Interviewer: How does a small protein grip a surface where charged side chains lie among alanines, glycine and an aromatic ring? It has to cover the nonpolar parts without stranding the charges. That is the problem at this site on RsmD, a 16S rRNA methyltransferase from a Clostridiaceae bacterium.

The target is: MPKVIAGSARGRKLKAPPGERTRPTGARTKEAMFSAIEARLNLDYIRVLDLFAGSGQLGIEALSRGANYCVFVEQQRRTAGIIRENLALCGLQDRSKVFPTRVQVALNVLGRENSSPFDLVLLDPPYKDVPHLWPEIFQSLVKNKLLRAGALIVMEHDKEFEGMDFVTDLKLLKRCQYGNAMLSFSIYTPL

The 63-residue starting minibinder is: DFDDKDVPSDGTPEERRARHRARAMRDPGYGYHHYLRVAVFDGKITEEQYARLFLQMVAALAQ

Modelled complex:
Amino acid sequence: MPKVIAGSARGRKLKAPPGERTRPTGARTKEAMFSAIEARLNLDYIRVLDLFAGSGQLGIEALSRGANYCVFVEQQRRTAGIIRENLALCGLQDRSKVFPTRVQVALNVLGRENSSPFDLVLLDPPYKDVPHLWPEIFQSLVKNKLLRAGALIVMEHDKEFEGMDFVTDLKLLKRCQYGNAMLSFSIYTPL
Amino acid sequence: DFDDKDVPSDGTPEERRARHRARAMRDPGYGYHHYLRVAVFDGKITEEQYARLFLQMVAALAQ
């Protein structure tokens, strides 16, 4: 069962969909992730995009720690409903939006609505899909003007994946291993 | 450098803000980048102005 680690919703236990793996190592990975994020980024004025959101635990952690706004994308409608329940439990619904769609659809909608760009993008896709998904997602983020210059992009992936900074606009800052998970931190610097 | 071992994972909001202010004094790029984010959030500059100023900062710091 995911738990909010810090901030205004600290200690809240989040609902998870049936069959979603919620493990103690996931909690330690989330703690390490946000320690690294806050070492780089003051959350108080930023917009967050949580792709492949699941229960919403990553985006909710960011909001609890002071992030201004979070958009959650989760294609399974039941799971998207759980995100809304968790946001309500944490008192965070007014600083959030939930897209119950595929990622590409949500990004295109955000583009058509002229959404303000994001400062932090969190990705936890299925590991075997990462090599082909990431380049397409990045291209869609840029096409739709959803990345602020200097945006921090954080992805959980398996340790075999090395394609995080596949273009010069992305600079890999750090890779850290935590159990079977690898976290990559990259910065978007368009030139 | 990017080292998360020097940043406590918890603390009061005031303690976290003080840590960021201290970092900004040691690292002018970090401080200016945060200033730009506040400025665009407050509507003092546009998104286009933010992007130009950020990239100018990156170029200046690369010298």

Designer: Its opening loop and first helix meet the target around Ser35 to Asn42. Its second helix lies against target Tyr45, and its third against Arg148 to Gly150. However plausible, the structures and binding effects are computed, not measured.

Interviewer: Each design is compared with the parent, the best so far. What comes of His20→Ser with Leu55→Tyr?

Designer: A predicted loss. In the first helix, Ser20 keeps touching target Asn42 and adds a hydrogen bond to it. In the third, Tyr55 holds target Leu191 but gives up the leucine's contact with Pro190. Either swap could be responsible, and neither is kept.

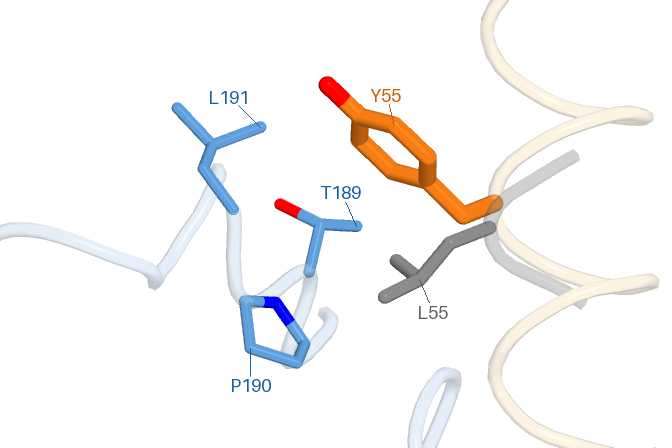
Leu55→Tyr beside target Thr189, Pro190 and Leu191, with the old side chain gray, the new one orange and target residues blue. The close-ups each come from a single predicted structure, whose polar contacts are dashed; the discussion ignores those that don't recur across predictions.

Interviewer: What about Asp42→His, in the second helix?

Designer: That is predicted to stabilize the complex. The aspartate has no steady partner, whereas histidine rests against target Tyr45, which plausibly prefers a ring to a carboxylate. Binder Arg37 also gains a salt bridge to target Asp119, while Leu55 lets go of target Leu191. This becomes the parent.

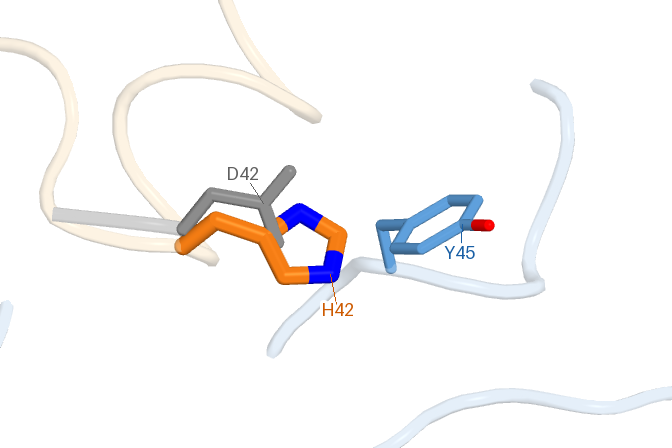
Asp42→His with target Tyr45.

Interviewer: And Phe54→Gln, in the third helix?

Designer: The predicted effect is strongly negative. Phenylalanine covers target Ala149 and Gly150, whose minimal side chains leave room for a flat ring. With glutamine, the binder cannot be placed reliably, so there are no new contacts to interpret. A polar amide is probably a poor replacement for that cover. Phe54 stays.

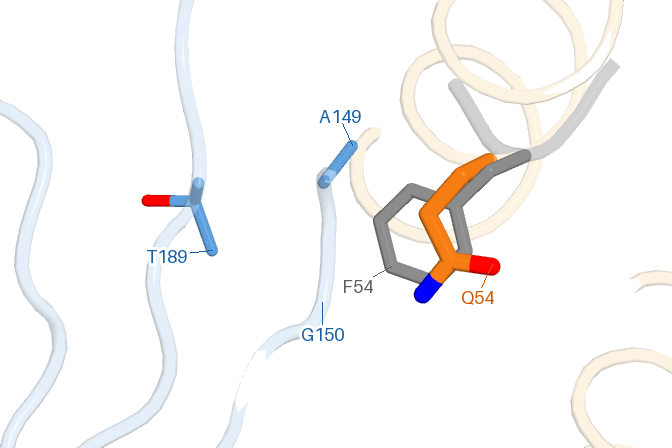
Phe54→Gln with target Ala149, Gly150 and Thr189.

Interviewer: What does Val40→Leu do?

Designer: It is predicted to be about neutral. From the second helix, valine only grazes target Arg148, and the longer leucine settles against it. The closer fit brings no evident benefit, and the parent stands.

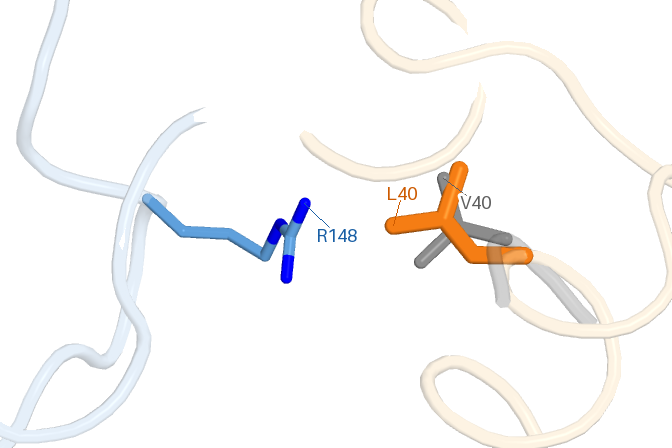
Val40→Leu with target Arg148.

Interviewer: How about Val38→Met, in the same helix?

Designer: The prediction hardly moves. Both side chains lie against target Tyr45, so extra length seems unnecessary. Elsewhere contacts are traded: binder Arg16 reaches target Arg65, for example, while Ser9 loses its hydrogen bond to target Glu31. Valine remains.

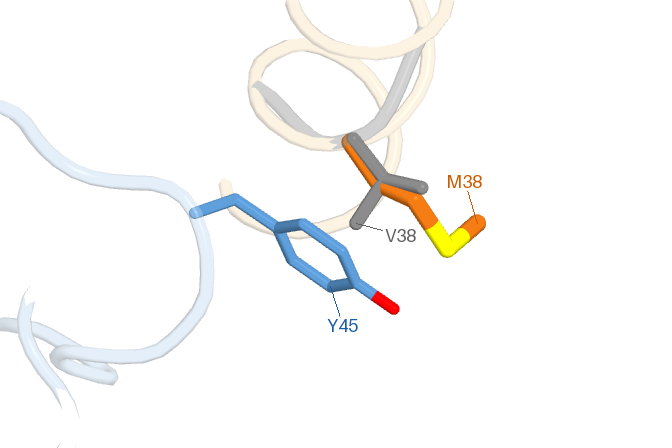
Val38→Met with target Tyr45.

Interviewer: Suppose Val7→Phe is combined with Val40→Leu.

Designer: The pair gives a predicted gain. In the opening loop, Phe7 preserves the backbone hydrogen bond to target Ser35 and the contacts with Glu38 and Ala39, and now packs against Ser35 too. Binder Asp4 picks up a salt bridge to target Arg40, and Leu40 again meets target Arg148. Since Val40→Leu alone is neutral, the likely source is Phe7, spreading over more of the target's helix. Both swaps enter the parent.

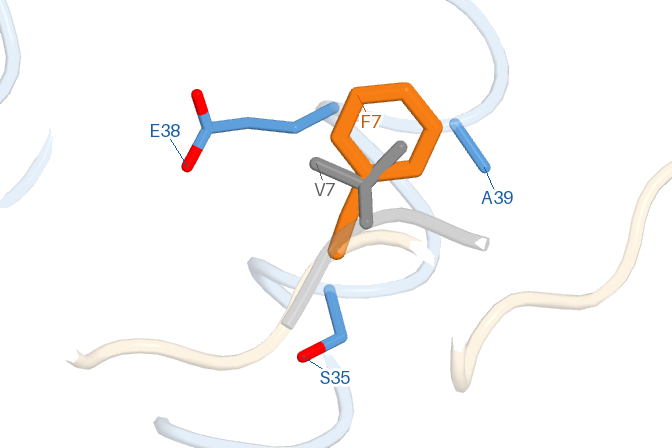
Val7→Phe with target Ser35, Glu38 and Ala39.

Interviewer: What happens with Phe54→Tyr?

Designer: Predicted stability is essentially unchanged. Tyrosine covers target Ala149 and Gly150 as phenylalanine does, though binder His42 slips off target Tyr45. Set beside the glutamine result, this suggests that the ring matters and an added hydroxyl is tolerated. The parent keeps Phe54.

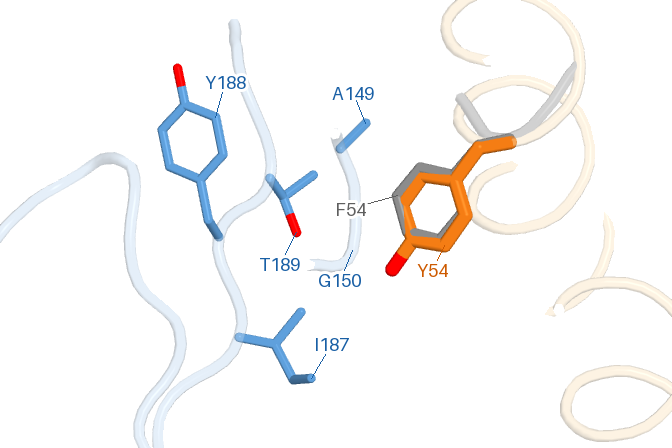
Phe54→Tyr with target Ala149, Gly150, Ile187, Tyr188 and Thr189.

Interviewer: And Phe7→Leu?

Designer: It is predicted to destabilize the complex. Leucine makes no lasting contact, so the packing on target Ser35, Glu38 and Ala39 goes, along with the backbone hydrogen bond. Binder Asp4 also loses its salt bridge to target Arg40. Being hydrophobic is apparently not enough here, and Phe7 is retained.

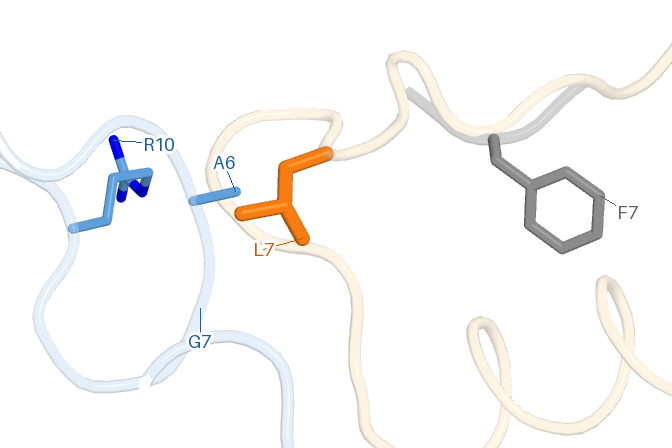
Phe7→Leu, with the old binder laid onto the new pose, near target Ala6, Gly7 and Arg10.

Interviewer: Where does Arg37→Ile lead, in the second helix?

Designer: To a positive predicted effect. Arginine touches target Leu41 and pairs with Asp119. Isoleucine gives up both and nestles against target Tyr45 and Ile46, while binder Tyr30 and His34 add contacts with target Asn42 and Asp44, respectively. Salt bridges pay a price for displacing water, so a compact hydrocarbon against nonpolar neighbors may be the better bargain. Ile37 is carried forward.

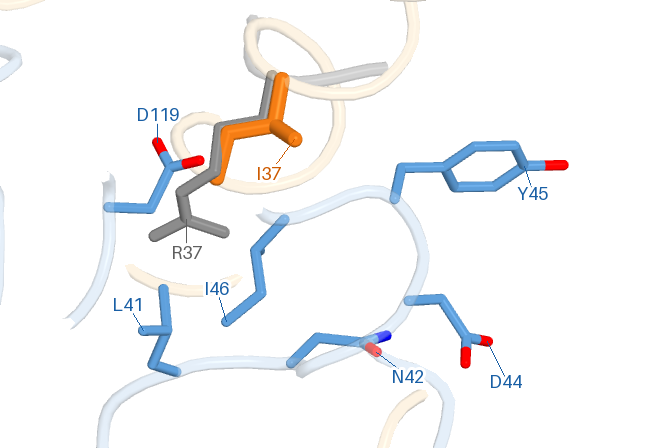
Arg37→Ile with target Leu41, Asn42, Asp44, Tyr45, Ile46 and Asp119.

Interviewer: What of Arg23→Gly, in the first helix?

Designer: The result is a predicted loss. Arginine donates a hydrogen bond to the backbone of target Ala39, which glycine cannot reach. The binder shifts, with Phe2 leaving target Arg40 and Asp4 no longer packing on target Ser35 and Ala36. The arginine may hold the binder in register, although glycine could also loosen the helix itself. Arg23 stays.

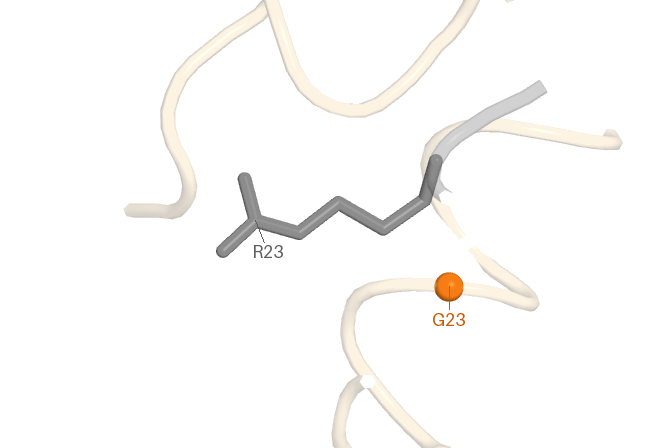
Arg23→Gly, with the old binder laid onto the new pose and no target residue close enough to be drawn.

Interviewer: How does Phe2→Tyr fare, in the opening loop?

Designer: It makes little predicted difference. Phenylalanine sits against target Arg40, Leu173, Lys174 and Phe185, whereas tyrosine lies on Ala39 and Arg40. The contacts don't explain why so different a placement does as well. The swap is not adopted.

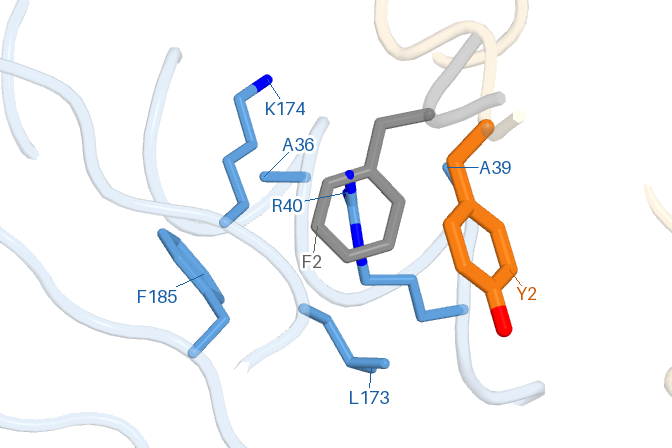
Phe2→Tyr with target Ala36, Ala39, Arg40, Leu173, Lys174 and Phe185.

Interviewer: And the same swap in the second helix, Phe41→Tyr?

Designer: Neither gain nor loss is predicted. Either ring rests on target Tyr45 and Asn68, and the hydroxyl finds no new partner. The parent is unchanged.

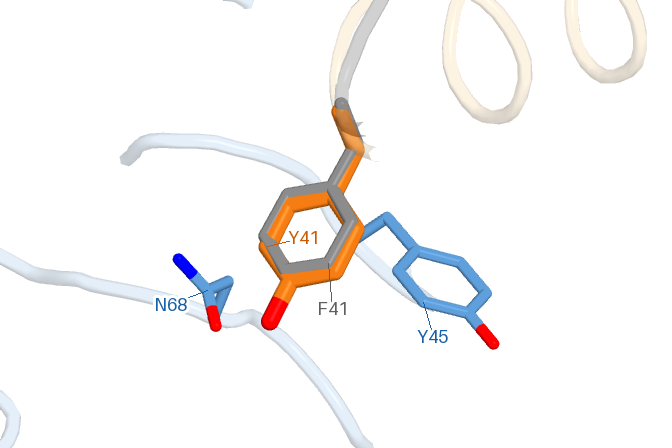
Phe41→Tyr with target Tyr45 and Asn68.

Interviewer: What follows from Asp4→Glu?

Designer: A roughly neutral prediction. Both acids pack from the loop onto target Ser35 and Ala36. Glutamate exchanges the salt bridge to target Lys174 for a hydrogen bond to Tyr178, and binder Ser9 regains its bond to target Glu31. These polar trades seem to balance, so Asp4 remains.

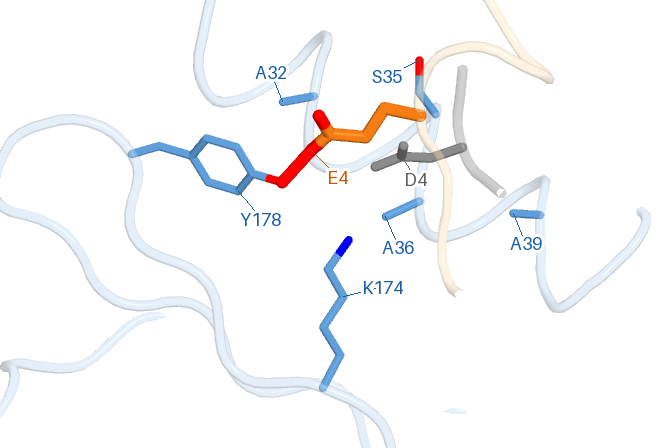
Asp4→Glu with target Ala32, Ser35, Ala36, Ala39, Lys174 and Tyr178.

Interviewer: What if Phe7→Leu comes with Phe54→Met?

Designer: Together they are predicted to destabilize the complex. This time Leu7 keeps the backbone hydrogen bond and touches target Glu38 and Ala39, but still lacks the ring's packing on Ser35. Met54 reaches target Ala149 and leaves Gly150. Each covers less than phenylalanine, but Leu7 already gives a predicted loss without Met54, so methionine's share is unknown. Neither is kept.

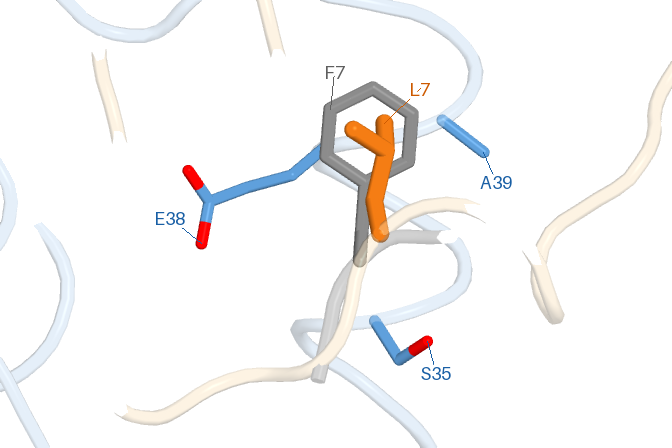
Phe7→Leu with target Ser35, Glu38 and Ala39.

Interviewer: And His20→Asn with Leu40→His?

Designer: The predicted effect is negative. In the parent, His20 touches target Glu38 and Asn42 and hydrogen-bonds to Glu38. Asparagine bonds to Asn42 instead and loses Glu38, while His40 only brushes target Arg148. Valine's similarly light touch is tolerated there, which casts suspicion on position 20, but the pair cannot settle it. Both swaps are dropped.

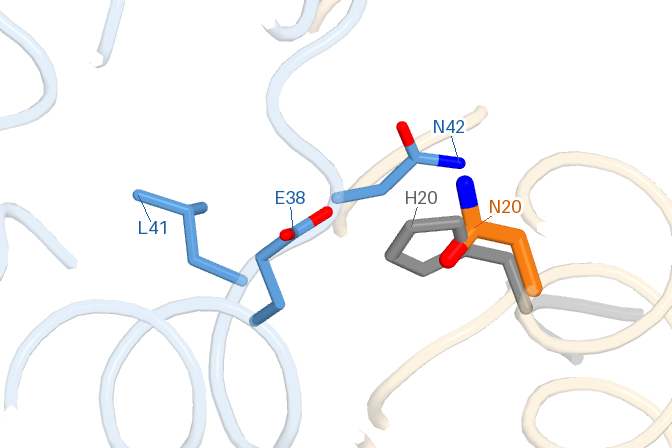
His20→Asn with target Glu38, Leu41 and Asn42.

Interviewer: Which design comes out best overall?

Designer: The one carrying Val7→Phe, Arg37→Ile, Val40→Leu and Asp42→His. It shows a large predicted gain over the start, with a confidently modelled interface, although His42 no longer has a steady target contact.

Its sequence is: DFDDKDFPSDGTPEERRARHRARAMRDPGYGYHHYLIVALFHGKITEEQYARLFLQMVAALAQ

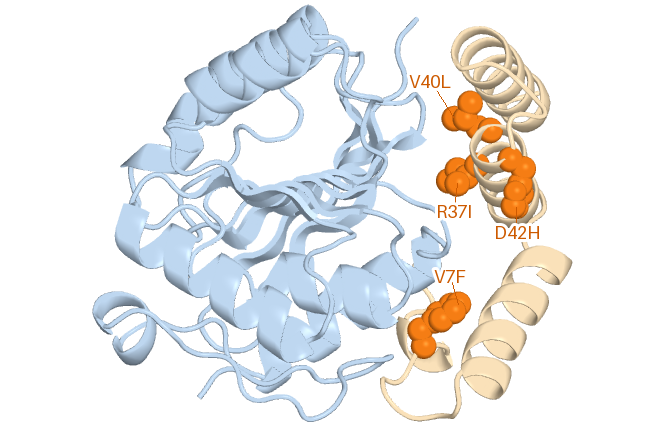
The whole final complex, with the target pale blue, the binder pale orange and the side chains that differ from the start as orange spheres.

Interviewer: So what does this target want from a binder?

Designer: The predictions favor aromatic rings over its shallow surfaces: phenylalanine at binder position 7, against target Ser35, Glu38 and Ala39, and phenylalanine or tyrosine at 54, over target Ala149 and Gly150. Around target Tyr45 they favor nonpolar company, with isoleucine at 37, valine or methionine at 38, and a ring at 41. Nearby, histidine is preferred to aspartate at 42.

Among the binder's polar residues, they favor keeping Arg23 for its hydrogen bond to the target backbone and, less certainly, His20. Position 2 accepts phenylalanine or tyrosine, 4 either acid, and 40 valine or leucine. Binder Tyr30, His34, Glu47 and Tyr50 also carry the modelled interface, but their requirements are untested.

The predictions argue against leucine at 7, glycine at 23 and, most strongly, glutamine at 54. They also warn against judging a swap by its polar bonds alone, since giving up a salt bridge for nonpolar packing can be a predicted gain.